# Shaping a minibinder for dynactin subunit 1

A loop phenylalanine, set near a tryptophan and several lysines, marks this site on dynactin subunit 1. Facing it is an 80-residue minibinder. All structures and binding effects here come from computation, and none is an experimental finding.

Target: MSLQLGSRVEVTGKNVLGTVAYLGNTSFAVGKWVGIILDEPKGKNNGLVNGKQYFECDENCGLFVKQNQLTLIDESGNRIDLSSLETSTPASKLVTPKAGSRLSR

Starting binder: GGKKVEDMTMKEYLEFLRENIDIILEEEEFSPEMREIQKMLKEVLKDPGLFEKLYEKANIMDMMDVFDEAIRLVKEKRNQ

Folding the sequences together gives this model.
């Protein structure tokens, strides 16, 4: 029960559901980002940003947000508080290939 | 130093950018269009009045909202 590709989420402040399509660093903003494909065109991009393709979706269905702007929704429709998940689900957390936390490496 | 960027709120991320934008502009490869946007963001981050305006609503913004707001704030300042 952690954020991973394919997770269903609700985006805080946009009142819209979406699906996680990208987790990691980007070329347009330093740090870790969550790329979301929204169910409605309430976003800002189509997955191609600053000349790099992170994911692919219809125009204005893509967003890049911080994970604390999301509420995870599981298959049963339960909302999951992401602030408590960083260490409580070790197997799911470890499936991400980005083990490094240094920007310069 | 390590940085805990994945744990930051957008407000905390703007504080991180304020402290690091010069290094980011020097070391990151941006398209010409994105580099212009990053320079406008730098101007906002370095101006305490503009930073406050961006910061106060940051937690409901995605990253593209941040860029758009920075552009608007810079243009508003230049019209004074």
């Amino acid at each position: 029960m952690s954020l991973q590709l394919g997770s269903r989420v609700e985006v805080t402040g946009k009142n819209v559901l979406g699906t996680v399509a990208y987790l990691g660093n980007t070329s347009f903003a330093v740090g870790k980002w969550v790329g979301i494909i929204l169910d409605e065109p309430k976003g800002k991009n189509n997955g191609l940003v600053n000349g790099k393709q992170y994911f692919e979706c219809d125009e204005n269905c893509g967003l890049f947000v911080k994970q604390n702007q999301l509420t995870l929704i599981d298959e049963s429709g339960n909302r999951i508080d992401l602030s408590s998940l960083e260490t409580s689900t070790p197997a799911s957390k470890l499936v991400t290939p980005k083990a490094g936390s240094r920007l310069s490496r | 130093g390590g940085k805990k960027v994945e744990d930051m709120t957008m407000k905390e991320y703007l504080e991180f950018l304020r402290e690091n934008i010069d290094i980011i502009l020097e070391e990151e490869e941006f398209s010409p269009e994105m580099r212009e946007i990053q320079k406008m963001l730098k101007e906002v981050l370095k101006d305490p009045g503009l930073f406050e305006k961006l910061y106060e609503k940051a937690n409901i913004m995605d990253m593209m909202d941040v860029f758009d707001e920075a552009i608007r704030l810079v243009k508003e300042k230049r019209n004074q």

Each step mutates the incumbent, the best design so far. Mutated residues always belong to the binder, and the residues they contact to the target.

## Step 1: T9S

Loop residue T9 only grazes the target's N68. Which way does affinity move with T9S?

Prediction: Nowhere much, so the starting design stays.

Serine grazes N68 too, suggesting that threonine's methyl group adds little.

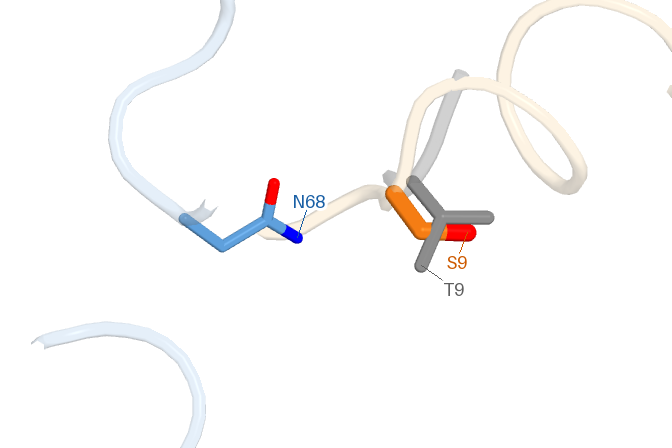
T9S beside target N68, with the old side chain gray, the new one orange and the target's residues blue. In every panel, a dashed line is a polar contact in that particular model; the discussion ignores those that don't recur across predictions.

## Step 2: M61Q

Loop residue M61 hydrogen-bonds through its backbone to Q69. Would the M61Q variant bind less well than the incumbent?

Prediction: Yes, less well.

No reliable pose emerges. Glutamine could make the same backbone bond, so the contacts leave this loss unexplained.

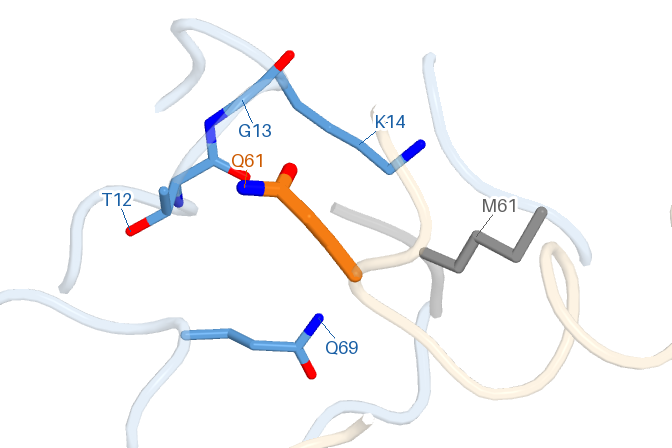
M61Q laid onto the earlier pose, near target G13, K14 and Q69.

## Step 3: Y13L and I60T

Y13, in helix 1, hydrogen-bonds to the V30 backbone and rests against V30, W33 and K66. Loop residue I60 brushes Q69. How do Y13L and I60T rate for binding?

Prediction: Very harmful, most likely.

The model cannot place the binder confidently. Leucine lacks tyrosine's ring and hydroxyl, a plausible cause, though I60T may contribute.

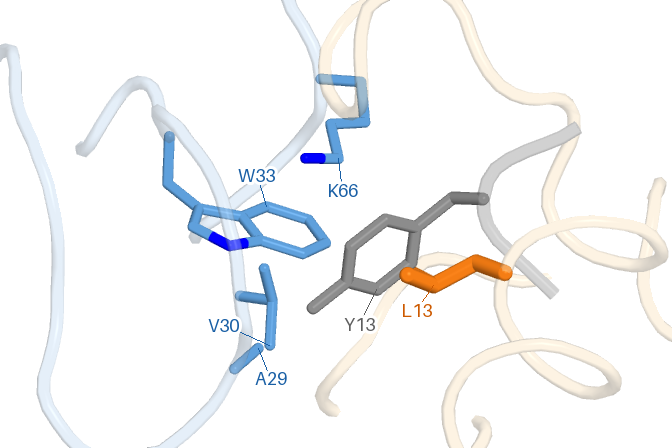
Y13L near target V30, W33 and K66.

## Step 4: M63F and D68N

In helix 4, M63 lies against F28, A29 and W33 and pairs backbones with F64, while D68 forms a salt bridge with K44. Do M63F and D68N leave affinity intact?

Prediction: No, it drops sharply.

The pose becomes uncertain. A rigid ring may crowd the aromatic patch, and asparagine gives up the charge; either could be responsible.

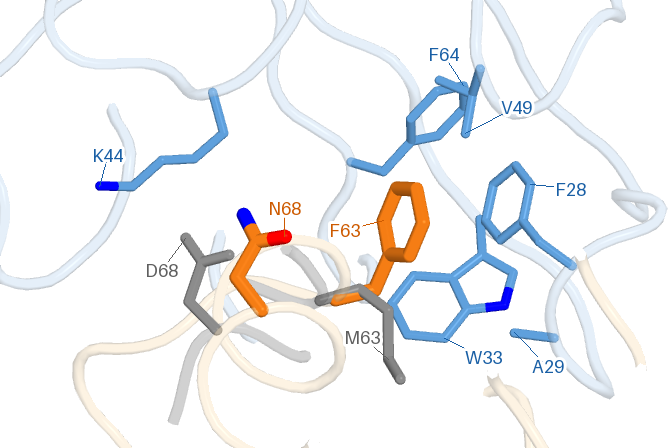
M63F and D68N near target F28, W33 and K44.

## Step 5: F16Y and M63K

F16, in helix 1, touches V30, and M63 occupies the F28–W33 patch. Is the variant with F16Y and M63K a stronger binder or a weaker one?

Prediction: A much weaker one.

No dependable complex results. Burying lysine's charge among hydrophobic groups is probably costly, although F16Y is not tested separately.

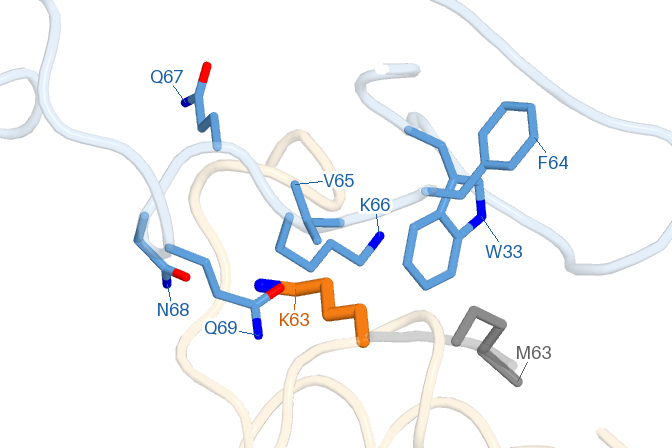
M63K laid onto the earlier pose, near target W33 and F64.

## Step 6: M63I

M63 again starts against F28, A29 and W33. Where does affinity go with M63I alone?

Prediction: Upward, and this variant becomes the incumbent.

Isoleucine keeps those contacts and the backbone bond, and adds packing against F64. The pose shifts: binder D62 gains a salt bridge with K44, while the binder loses contacts with N50 and V49. A compact, branched hydrophobe seems to suit this patch.

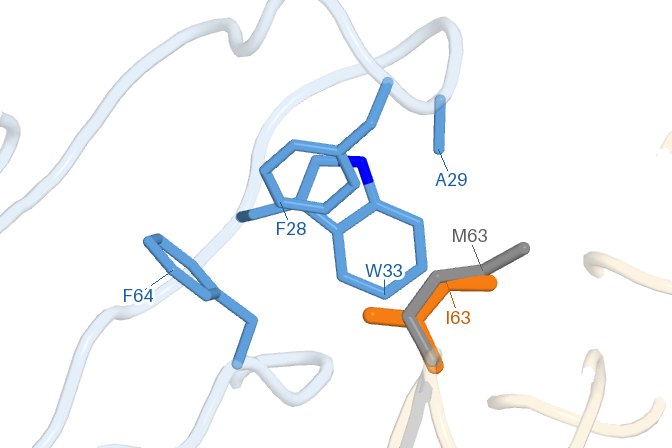
M63I among target F28, A29, W33 and F64.

## Step 7: D7Y and M34I

Loop residue D7 now makes a backbone hydrogen bond to N68, and M34, in helix 2, touches F28. Would D7Y with M34I bind less well than the incumbent?

Prediction: No, better, and both mutations carry forward.

Y7 keeps the bond and leans on Q67, while I34 reaches both F28 and N50. In the shifted pose, binder S31 regains its hydrogen bond to N50 and binder V5 leaves G31. Added packing from either mutation may explain the gain.

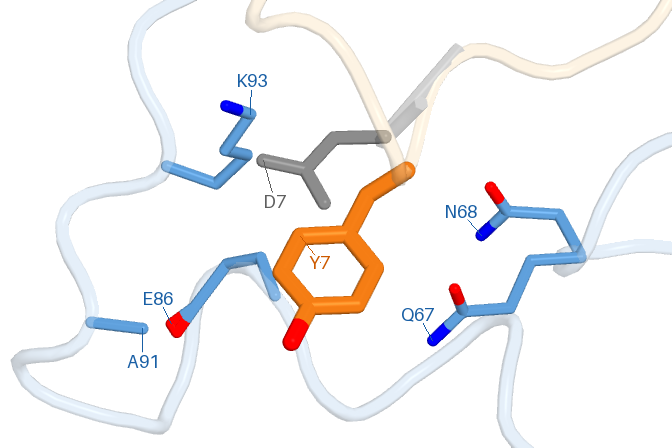
D7Y near target Q67 and N68, with the old binder laid onto the new pose.

## Step 8: I63M

I63 nestles against F28, A29, W33 and F64. How does a return to methionine, I63M, rate for binding?

Prediction: Very harmful, most likely.

The binder has no convincing placement. Methionine served in the starting design, so the adjusted interface may depend more on isoleucine's shape.

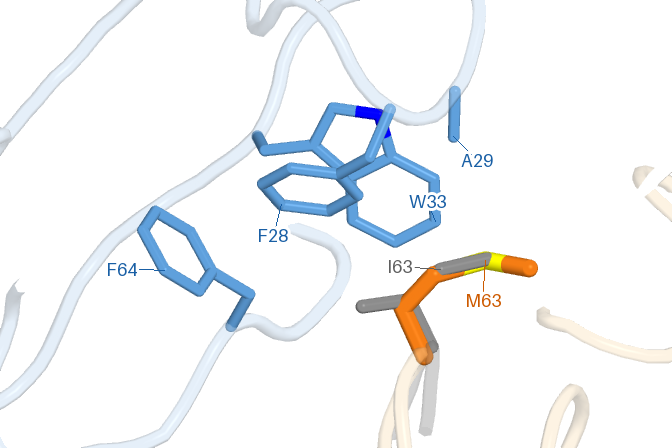
I63M among target F28, A29, W33 and F64.

## Step 9: G1A, K3Y, T9S and I24N

G1 and K3, in the opening loop, have no lasting target contact. T9 now rests on N68, and I24, in helix 1, on V30. Does affinity survive G1A, K3Y, T9S and I24N?

Prediction: No, it falls steeply.

The pose is unresolved. T9S was harmless earlier, so suspicion leans toward the polar asparagine facing V30, but nothing isolates it.

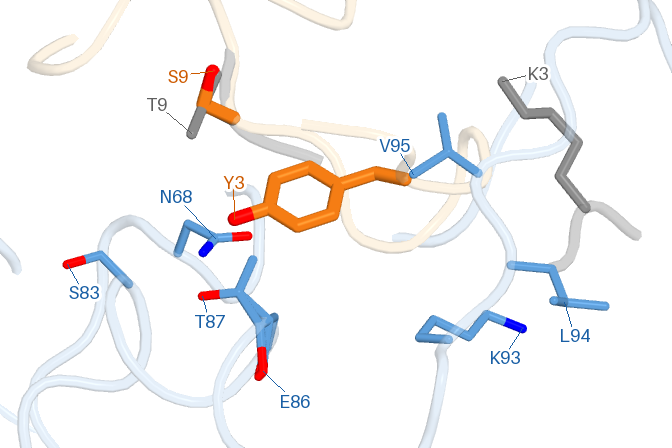
K3Y and T9S laid onto the earlier pose, with target N68, E86 and K93 among the residues drawn.

## Step 10: I23Y and E28R

I23, in helix 1, makes no steady target contact. Loop residue E28 touches V30 and forms a salt bridge with R102. Do I23Y and E28R make a stronger binder or a weaker one?

Prediction: A far weaker one.

No trustworthy pose appears. Arginine could repel R102, or the bulky tyrosine could disturb the binder's own fold.

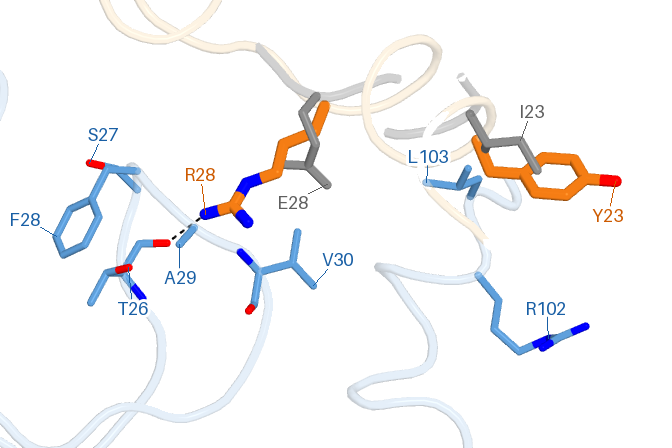
E28R and I23Y near target V30, R102 and L103.

## Step 11: E28A and I63M

E28 meets V30 and R102, and I63 fills the aromatic patch. Which way do E28A and I63M move affinity?

Prediction: Far downward.

The placement is again doubtful. I63M alone does similar damage, so this says little about E28A.

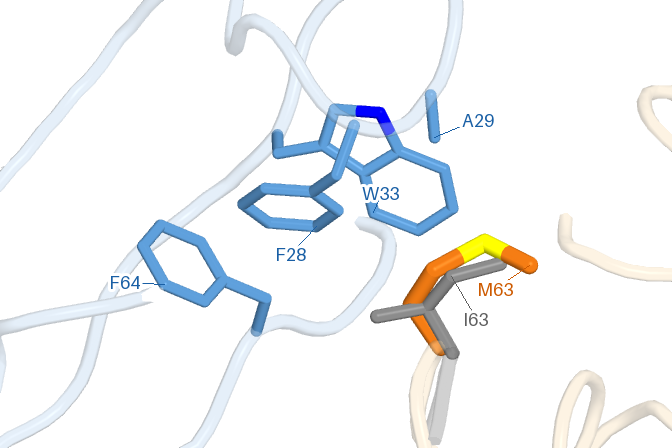
I63M beside target F28, A29, W33 and F64.

## Step 12: K3Q, Y7S, Y13D and D62E

K3 has no steady partner, Y7 contacts Q67 and N68, and Y13 holds V30, W33 and K66. Loop residue D62 touches L63 and forms salt bridges with K14 and K44. Would K3Q, Y7S, Y13D and D62E together bind less well than the incumbent?

Prediction: Yes, much less well.

The model settles on no pose. D62E preserves charge, so losing the tyrosine rings seems the likelier cause.

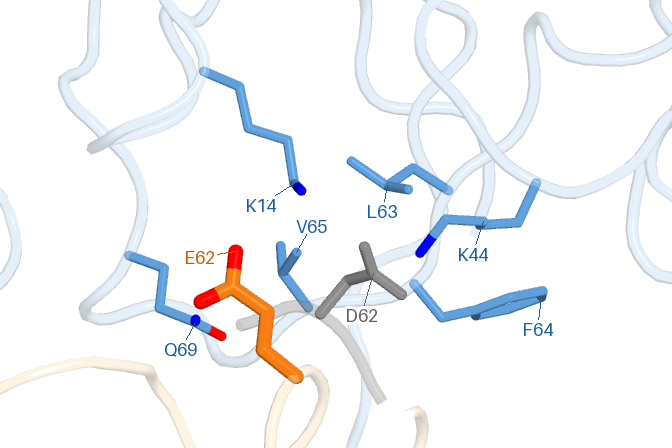
D62E laid onto the earlier pose, near target K14, K44 and L63.

## Step 13: M8F, E27K, N59D and D62S

Loop residues M8 and N59 make backbone hydrogen bonds to N68 and Q69, respectively. E27, in helix 1, skims R102, and D62 bridges K14 and K44. How do M8F, E27K, N59D and D62S rate for binding?

Prediction: Highly beneficial, most likely, and all four join the incumbent.

F8 trades its bond for packing against L103, K27 has no steady partner, and D59 keeps the Q69 bond. S62 gives up the salt bridges and only brushes K44 and its surroundings. As the pose shifts, binder M64 recovers V49 and binder D68 pairs with K44. Smaller serine may let helix 4 seat better, but the credit belongs to the group.

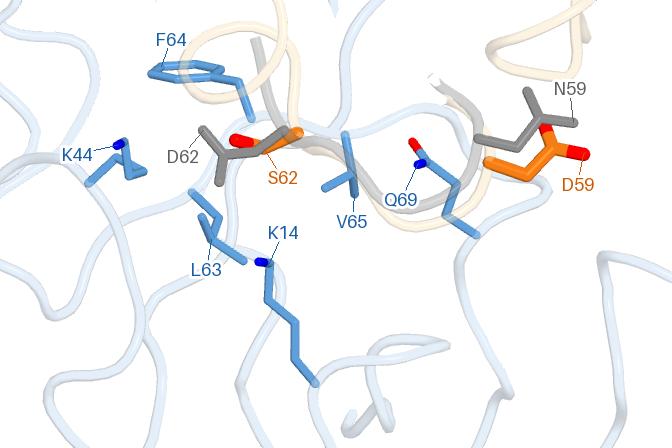
D62S and N59D near target K14, K44 and Q69.

## Step 14: K4N, E6D, Y13F and D68Q

In the opening loop, K4 has no lasting contact and E6 lies against K32. Y13 bonds to the V30 backbone, and D68 pairs with K44. Is affinity intact after K4N, E6D, Y13F and D68Q?

Prediction: No, it drops greatly.

No clear pose remains. Phenylalanine lacks the bonding hydroxyl and glutamine the charge, so either loss may matter.

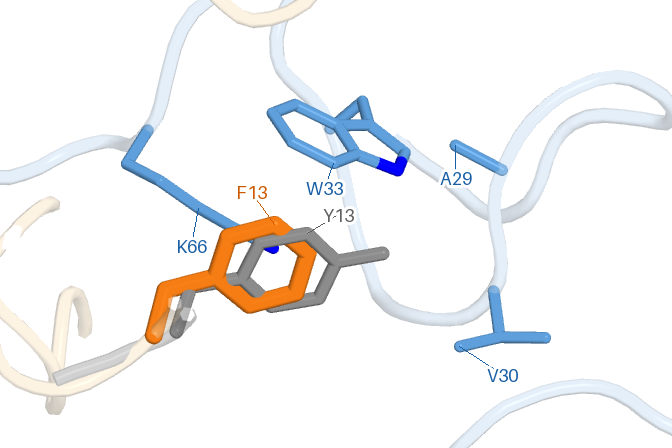
Y13F laid onto the earlier pose, near target V30, W33 and K66.

## Step 15: Y13K and M61T

Y13 rests against V30, W33 and K66, and the M61 backbone bonds to Q69. Is the variant with Y13K and M61T stronger or weaker?

Prediction: Much weaker.

Its position cannot be pinned down. Lysine removes the ring and puts positive charge near K66, though M61T could also hurt.

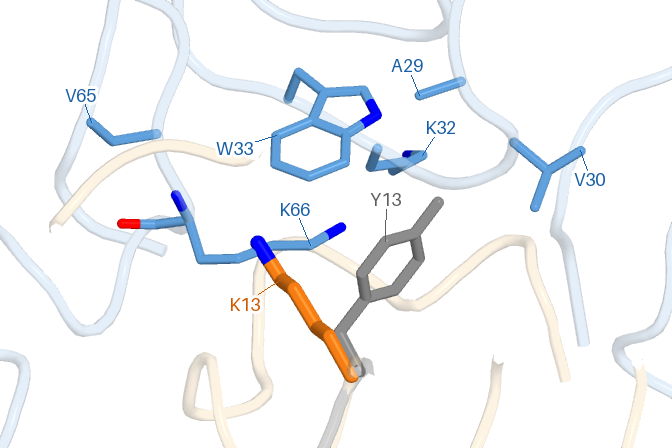
Y13K laid onto the earlier pose, near target V30, W33 and K66.

## Step 16: Q38D and M64A

Q38, in helix 2, hydrogen-bonds to the F28 backbone. M64, in helix 4, lies against F28, K44 and V49. Where do Q38D and M64A send affinity?

Prediction: Steeply downward.

No credible pose is found. Aspartate may be too short for the bond, and alanine probably leaves a gap.

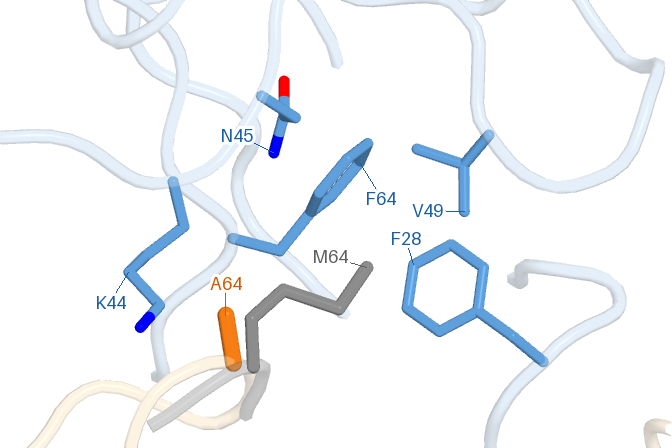
M64A laid onto the earlier pose, near target F28, K44 and V49.

## What this target wants

The best design comes from step 13 and carries D7Y, M8F, E27K, M34I, N59D, D62S and M63I. It has a confidently modelled interface and is predicted to bind far better than the start.

Final binder: GGKKVEYFTMKEYLEFLRENIDIILEKEEFSPEIREIQKMLKEVLKDPGLFEKLYEKADIMSIMDVFDEAIRLVKEKRNQ

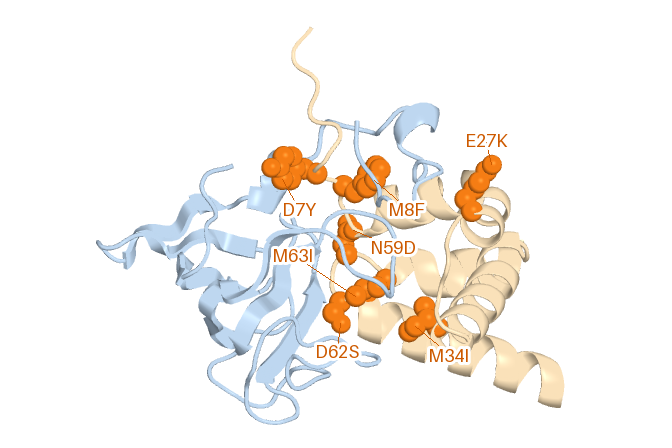
The final complex, target pale blue and binder pale orange, with side chains that differ from the start as orange spheres.

The predictions favor hydrophobic cover for the target's F28, supplied by binder I34, I63, M64 and F67. The clearest preference is isoleucine over methionine at position 63. They also favor tyrosine at 13, offering a ring to W33 and a hydroxyl to the V30 backbone, although it is never mutated alone.

Around this core, the favored design sets acidic D65 and D68 against the target's K44, with D65 also reaching K14. Binder S31 and Q38 supply hydrogen bonds, and the rings of Y7 and F8 meet the target's Q67 and L103. Not every salt bridge appears necessary, since small, neutral serine serves at 62.

The predictions disfavor glutamine at 61 and, on evidence from combined mutations, a ring or positive charge at 63, replacing Y13, shrinking M64 or neutralizing D68.